# Designing a minibinder against a PepSY domain-containing protein

The target was a PepSY domain-containing protein from Nitrososphaerota.

Target sequence, possibly a single domain of the protein: MRVARITEYYDDKMMEDKIDSSKAQELARRFLGQYHSVIDTKAVLENGVWVVTAYLGFSNTQTKIVKIDGNSGRILGYS

Starting binder sequence: SSSNAASNAAFLAKEYRGFKETLDIDKEDFMDVVREVLGVGDGAAAITKEAFMKNIDKIIEKLIEVANKKS

Predicted complex (target, then binder):
Amino acid sequence: MRVARITEYYDDKMMEDKIDSSKAQELARRFLGQYHSVIDTKAVLENGVWVVTAYLGFSNTQTKIVKIDGNSGRILGYS
Amino acid sequence: SSSNAASNAAFLAKEYRGFKETLDIDKEDFMDVVREVLGVGDGAAAITKEAFMKNIDKIIEKLIEVANKKS
């Protein structure tokens, strides 16, 4: 039963359940593009976190992984 | 050298704006991370574009940690 507003947590989650695979890849490209030429990305959703693998540069020998919160779009990790 | 110092400062300002946009990190925390990773105690005059870029992966990792601790 939805009752009177008590916290922002549930309202924010309901309103922020909007990070899909395409958006996650866009956020990762924007973040990585400061320093890397991103050739391609692939995203997998794991436990509410987008794990975006980016294939970098013309050599394609390097990858980076960016973890993005599936609810907020916050950058959670880089490796 | 002095023109290199101004160029390095402009570079750092531009990089900070990028991380502010993506991580919502404030400038003081950004500079603290950069100084820590590079092992410098001085102001921005000791920070070069070359040193920053050589250590960019460590800088990014630390910025994310700091940004998420404060959020």

All structures and binding effects described here were predicted by a model, and none was measured in an experiment.

## Design 1: F19L and M53Q

Together, F19L and M53Q were predicted to weaken binding. In the binder's first helix, F19 had rested against target F31 and Y35, whereas the smaller leucine reached only Y35. In the third helix, polar Q53 lost methionine's contact with target Y35. Reduced cover of these aromatic rings probably outweighed the hydrogen bonds gained elsewhere. The starting design remained the parent, the best sequence so far and the basis for the next substitutions.

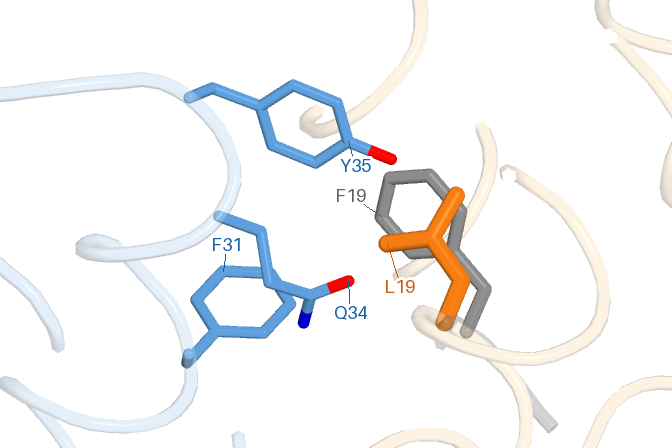
F19L beside target F31, Q34 and Y35, with the old side chain in gray, the new one in orange and target residues in blue. These views use one predicted model apiece and draw its polar contacts as dashes; only those that persist from model to model count as bonds in the text.

## Design 2: F19V, L23E and D57N

With F19V, L23E and D57N, the design was far less likely to bind, by the model, and could not be placed reliably on the target. In the parent, L23 had touched target F31 and I75, a nonpolar setting ill suited to glutamate. Binder D57 had formed a salt bridge with target K64, which neutral asparagine cannot do. Either change, or the loss of the binder's F19 ring, may have contributed.

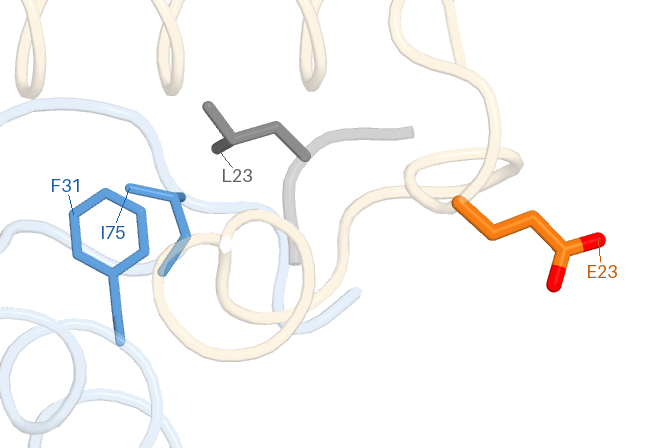
L23E near target F31 and I75, with the variant superimposed on the parent's pose.

## Design 3: F52G, I60V and E61P

The third-helix substitutions F52G, I60V and E61P were computed to be unfavorable. Binder V60 still met target F31 and Y78 but fell short of Y35, which F52 had also grazed. Although P61 lay against target Y78, proline and glycine both tend to destabilize helices, so the cost may have involved the fold as well.

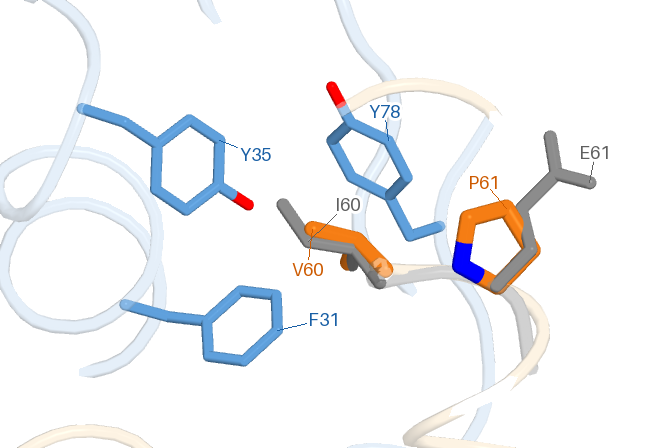
I60V and E61P with target F31, Y35 and Y78.

## Design 4: E21L and I56N

Combining E21L with I56N was predicted to weaken binding greatly, and no dependable complex emerged. Binder E21 had made no lasting target contact, while I56 had leaned on target Y35. Putting a polar amide against that ring was a plausible cause, though it was not tested alone.

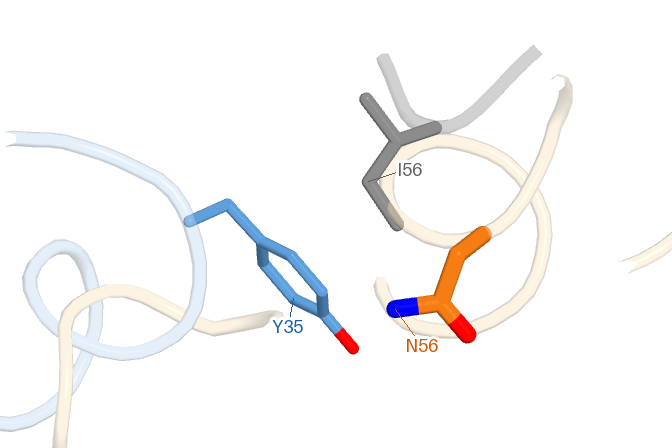
I56N beside target Y35, with the variant overlaid on the parent's pose.

## Design 5: E15W, E21R and I56M

The model rated the design carrying E15W, E21R and I56M less likely to bind. Tryptophan covered target Q34 and Y35 but gave up glutamate's hydrogen bond to Y35, and binder R21 only brushed the target. Binder M56 kept its contact with that tyrosine while M53 lost it. The added bulk apparently did not repay these losses.

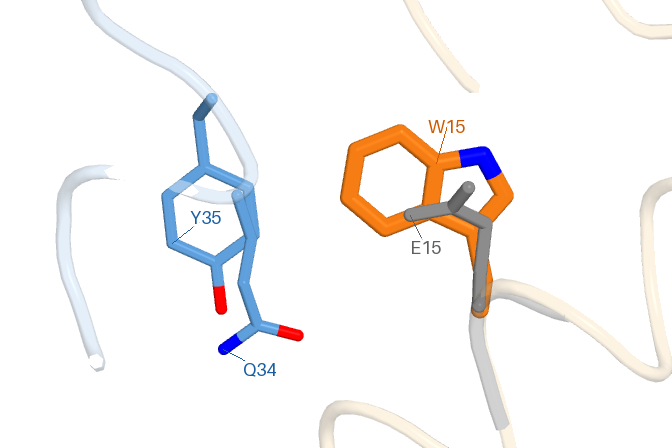
E15W with target Q34 and Y35.

## Design 6: S3G, E15Q and A51E

S3G, E15Q and A51E left predicted binding about the same, and the parent was retained. Like glutamate, Q15 lay against target Y35 and hydrogen-bonded to it, suggesting that this contact needed no negative charge. Binder positions 3 and 51 made no consistent target contact before or after.

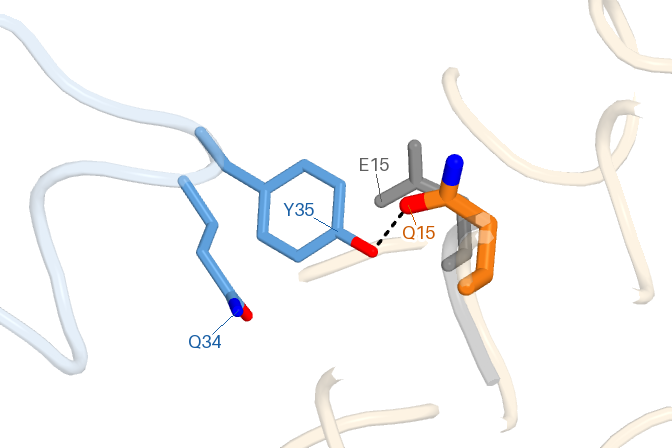
E15Q beside target Q34 and Y35.

## Design 7: S7E, E15Q and T22A

S7E, E15Q and T22A were predicted to strengthen binding, and this design became the parent. Binder Q15 preserved the hydrogen bond to target Y35, A22 met target F31 as threonine had, and E7 stayed off the interface. Elsewhere, binder D57 gained a hydrogen bond to target H36, while L23 left target F31.

Since E15Q had also appeared in design 6, the other substitutions may have made the difference. Alanine favors a helix more than threonine does, but its effect was not isolated.

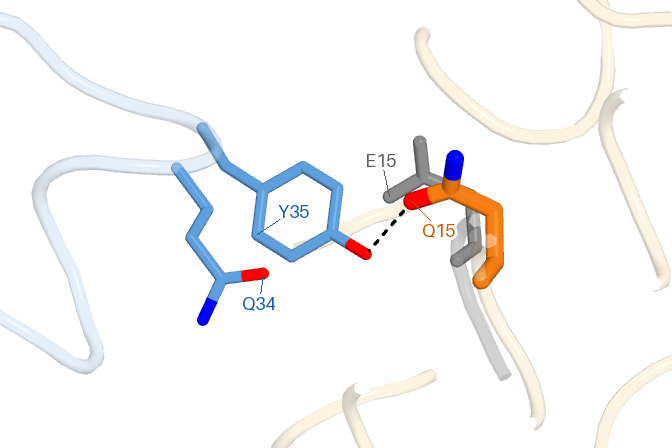
E15Q with target Q34 and Y35.

## Design 8: S1M, N4S and Q15I

The set S1M, N4S and Q15I was computed to be strongly unfavorable. Binder positions 1 and 4 did not engage the target. I15 still touched target Y35, but its hydrocarbon side chain could not form the hydrogen bond, and binder F52 also lost contact with that ring. These losses offered the likeliest explanation, despite a new salt bridge from binder E21 to target R30.

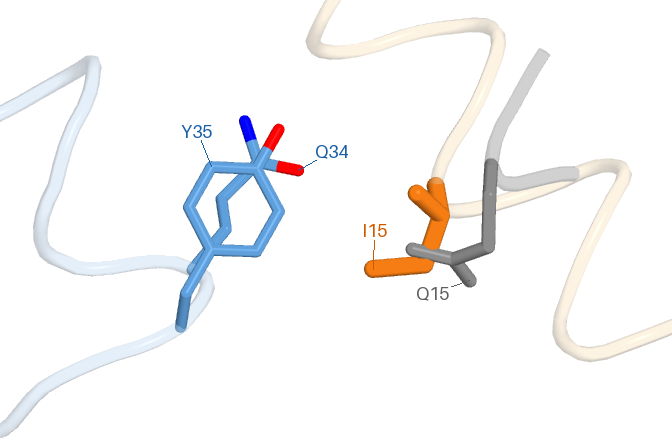
Q15I near target Q34 and Y35.

## Design 9: F19I, A22V and L23F

After F19I, A22V and L23F, the design was much less likely to bind, by the model. Binder V22 and F23 both contacted target F31 and I75, but I19 only skimmed target F31 and Y35, and binder I64 withdrew from target F31 and L76. Extra bulk at the end of the first helix seemed a poor exchange for the ring at position 19.

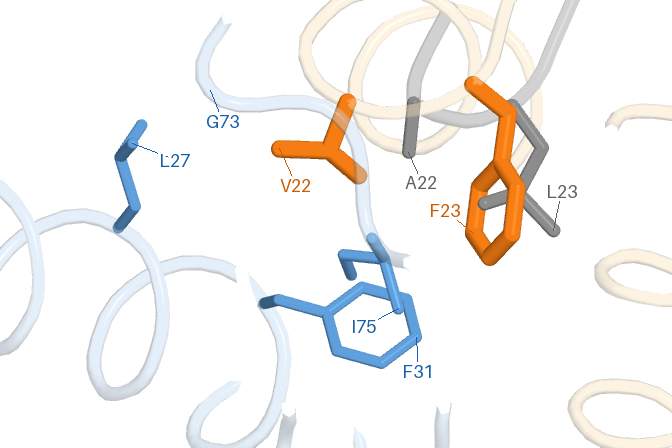
A22V and L23F among target L27, F31, G73 and I75.

## Design 10: F52L, M53Y and I60M

F52L, M53Y and I60M were predicted to weaken binding sharply. Binder L52 and Y53 stayed against target Y35, while M60 left it and reached target L32. The binder gained some contacts along its first helix but lost hydrogen bonds to target H36 and R74, perhaps because the new side chains seated the third helix differently.

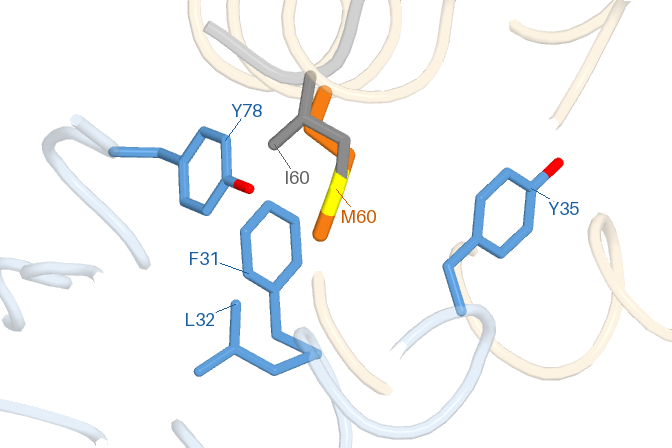
I60M with target F31, L32, Y35 and Y78.

## Design 11: Q15N and G41S

Pairing Q15N with G41S was computed to be unfavorable. Asparagine, one methylene shorter than glutamine, kept the hydrogen bond to target Y35 but no longer rested against the ring, and neither did binder F52. The binder's loop position 41 stayed clear of the target. Alongside design 8, this suggested that position 15 needed both length and a polar tip.

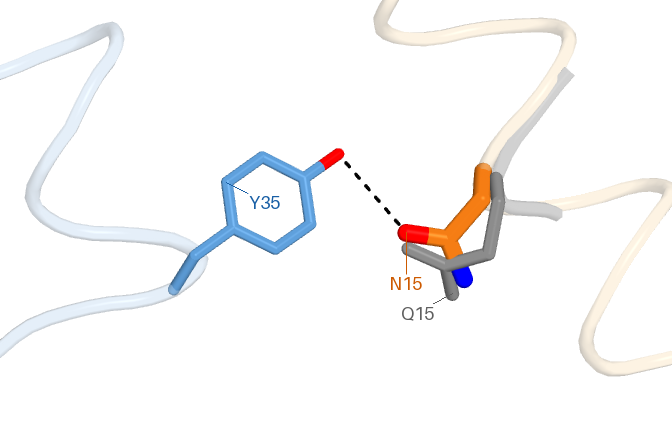
Q15N beside target Y35.

## Design 12: A22E and L23I

A22E and L23I made binding less likely, by the model. Binder E22 stayed against target F31 and added a salt bridge to target R30, while I23 maintained the contact with target I75. The contacts did not explain the decline, although placing a charge beside a nonpolar ring can carry a desolvation cost.

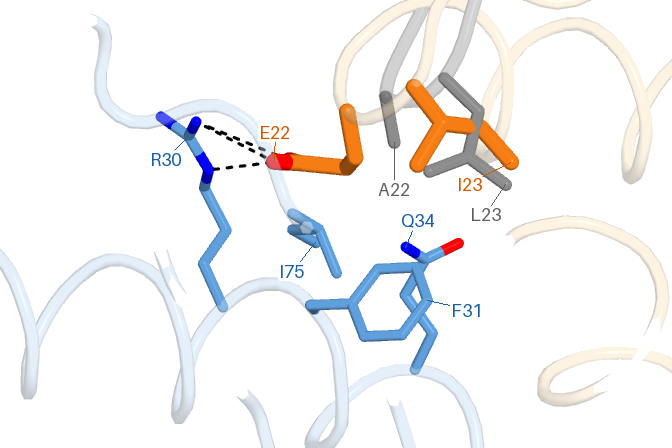
A22E and L23I with target R30, F31, Q34 and I75.

## Design 13: D24G and I64V

D24G and I64V were computed to be favorable, and both passed into the new parent. Binder V64 no longer reached target Y78 but still met F31, I75, L76 and G77. Binder L23 regained target F31, while I60 lost target Y35. The contacts gave no clear reason for the gain. Glycine, off the interface, may have eased the loop after the first helix.

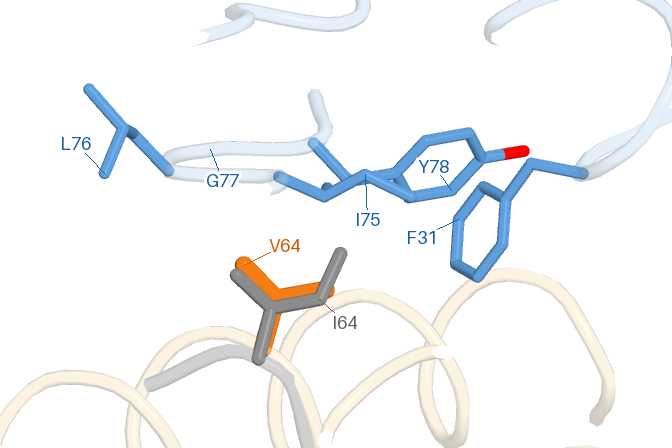
I64V among target F31, I75, L76, G77 and Y78.

## Design 14: L23V, E61R and V64I

With L23V, E61R and V64I, predicted binding was essentially unchanged, so the parent stood. Binder R61 and I64 both reached target Y78, and A22 formed a backbone hydrogen bond with target I75. However, V23 made only glancing contact, and R61 brought a positive charge close to target K64. Gains and losses may have canceled.

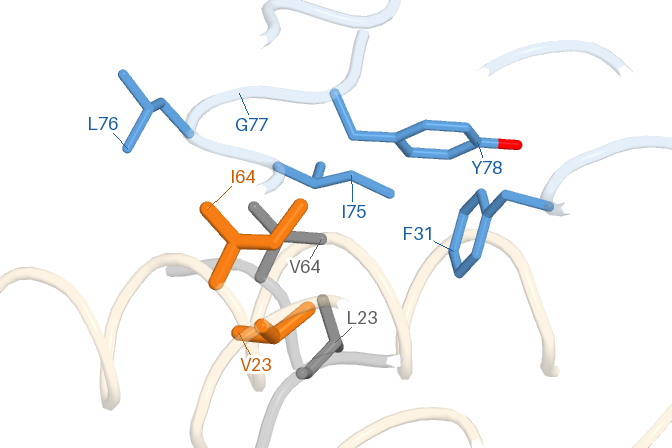
V64I and L23V with target F31, I75, L76, G77 and Y78.

## Design 15: G18I, L23V and A51E

The model found the design with G18I, L23V and A51E more likely to bind, and it became the parent. Where glycine had offered no side chain, binder I18 lay against target F31 and Q34. As in design 14, V23 came with a backbone hydrogen bond between binder A22 and target I75. Binder E51 stayed off the interface, and V64 lost target F31 and I75.

L23V and A51E had each appeared in a neutral design, making G18I a plausible contributor, but no design tested it alone.

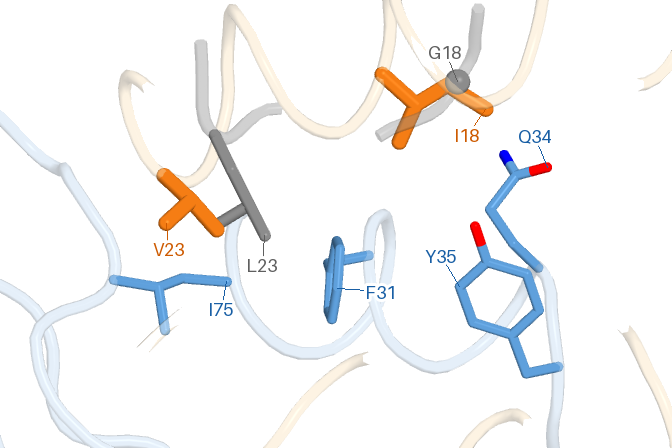
L23V and G18I with target F31, Q34, Y35 and I75.

## Design 16: A5P, G41S and A44P

A5P, G41S and A44P were computed to be roughly neutral and were not kept. None of these binder positions engaged the target. The prolines were probably tolerated because one lay near the start of the first helix and the other in a loop.

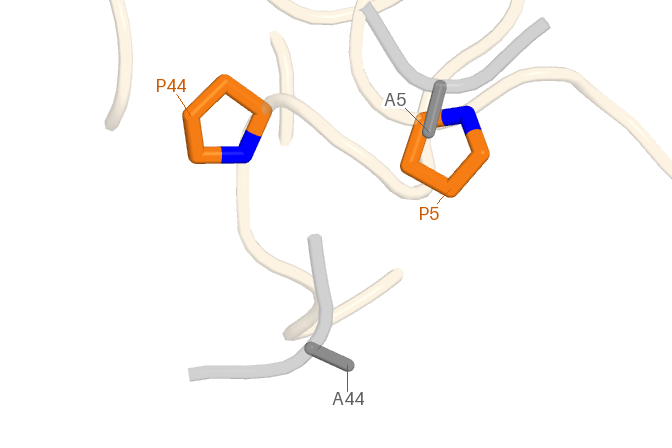
A5P and A44P, with no target residue near enough to show.

## Design 17: F19M and I60L

Introducing F19M and I60L was predicted to weaken binding. Both new side chains met the same target aromatics as the old ones. Yet binder I18 lost target F31, and A22 lost its backbone bond to target I75, even as the third helix gained contacts. Side-chain shape therefore seemed to matter beyond hydrophobicity alone.

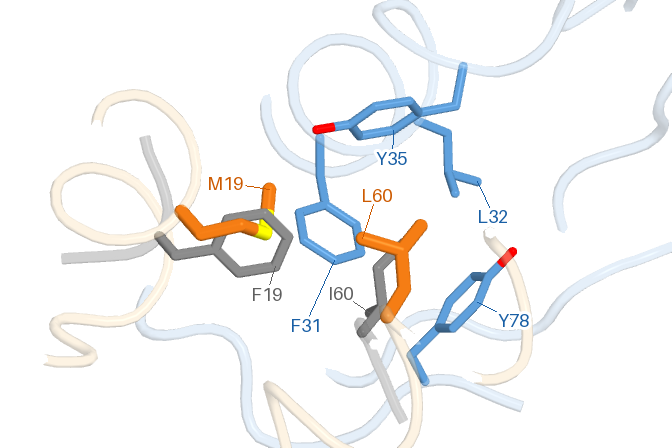
I60L and F19M with target F31, L32, Y35 and Y78.

## Design 18: F19M, I56W and I60L

F19M, I56W and I60L together were computed to be highly unfavorable. Binder W56 spread across target F31, L32, Y35 and H36, but M19 disengaged, L60 held only target Y78, and Q15 lost its hold on target Y35. Only I56W distinguished this design from design 17, so it accounted for the further decline, probably by crowding its neighbors off the target.

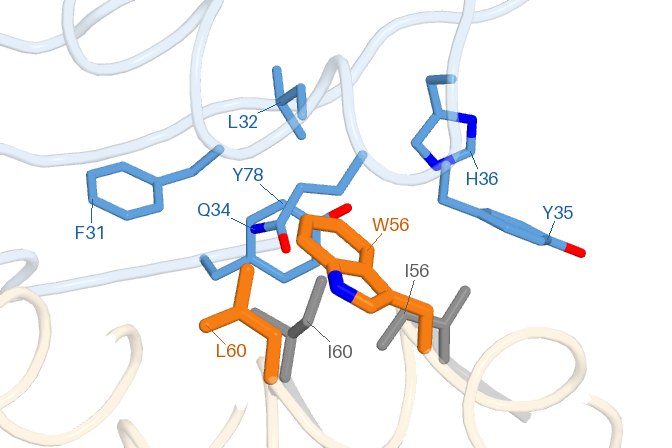
I56W and I60L among target F31, L32, Q34, Y35, H36 and Y78.

## What the predictions favored

Design 15 was the best overall and was far more likely to bind than the starting design, by the model. It carried S7E, E15Q, G18I, T22A, L23V, D24G, A51E and I64V.

Final binder sequence: SSSNAAENAAFLAKQYRIFKEAVGIDKEDFMDVVREVLGVGDGAAAITKEEFMKNIDKIIEKLVEVANKKS

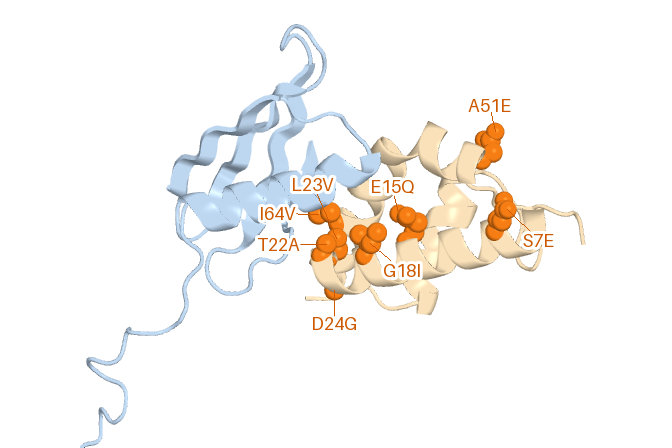
The final complex, with the target in pale blue, the binder in pale orange and side chains that differ from the start as orange spheres.

The predictions favored a closely fitted nonpolar surface around target F31, Y35 and Y78. On the binder's first helix, this meant isoleucine at 18, phenylalanine at 19 and a small residue at 22. Position 15 suited glutamine or glutamate, which could both lie against target Y35 and hydrogen-bond to it. On the third helix, M53, I56 and I60 completed the surface, and V64 covered target L76 and G77.

Polar contacts bordered this patch in the confidently predicted final complex. Binder D57 formed a salt bridge with target K64 and hydrogen bonds with target H36 and Y78. The binder's A22 backbone and N68 hydrogen-bonded to the target backbone at I75 and L76, respectively.

The predictions argued against replacing binder F19 or I60, putting tryptophan or asparagine at 56, shortening position 15 or removing its hydrogen bond, and placing glutamate at 22 or 23. Because substitutions came in groups, most of these preferences remained inferences. Added contacts alone were a poor guide, since several designs gained a salt bridge and were still predicted to bind more weakly.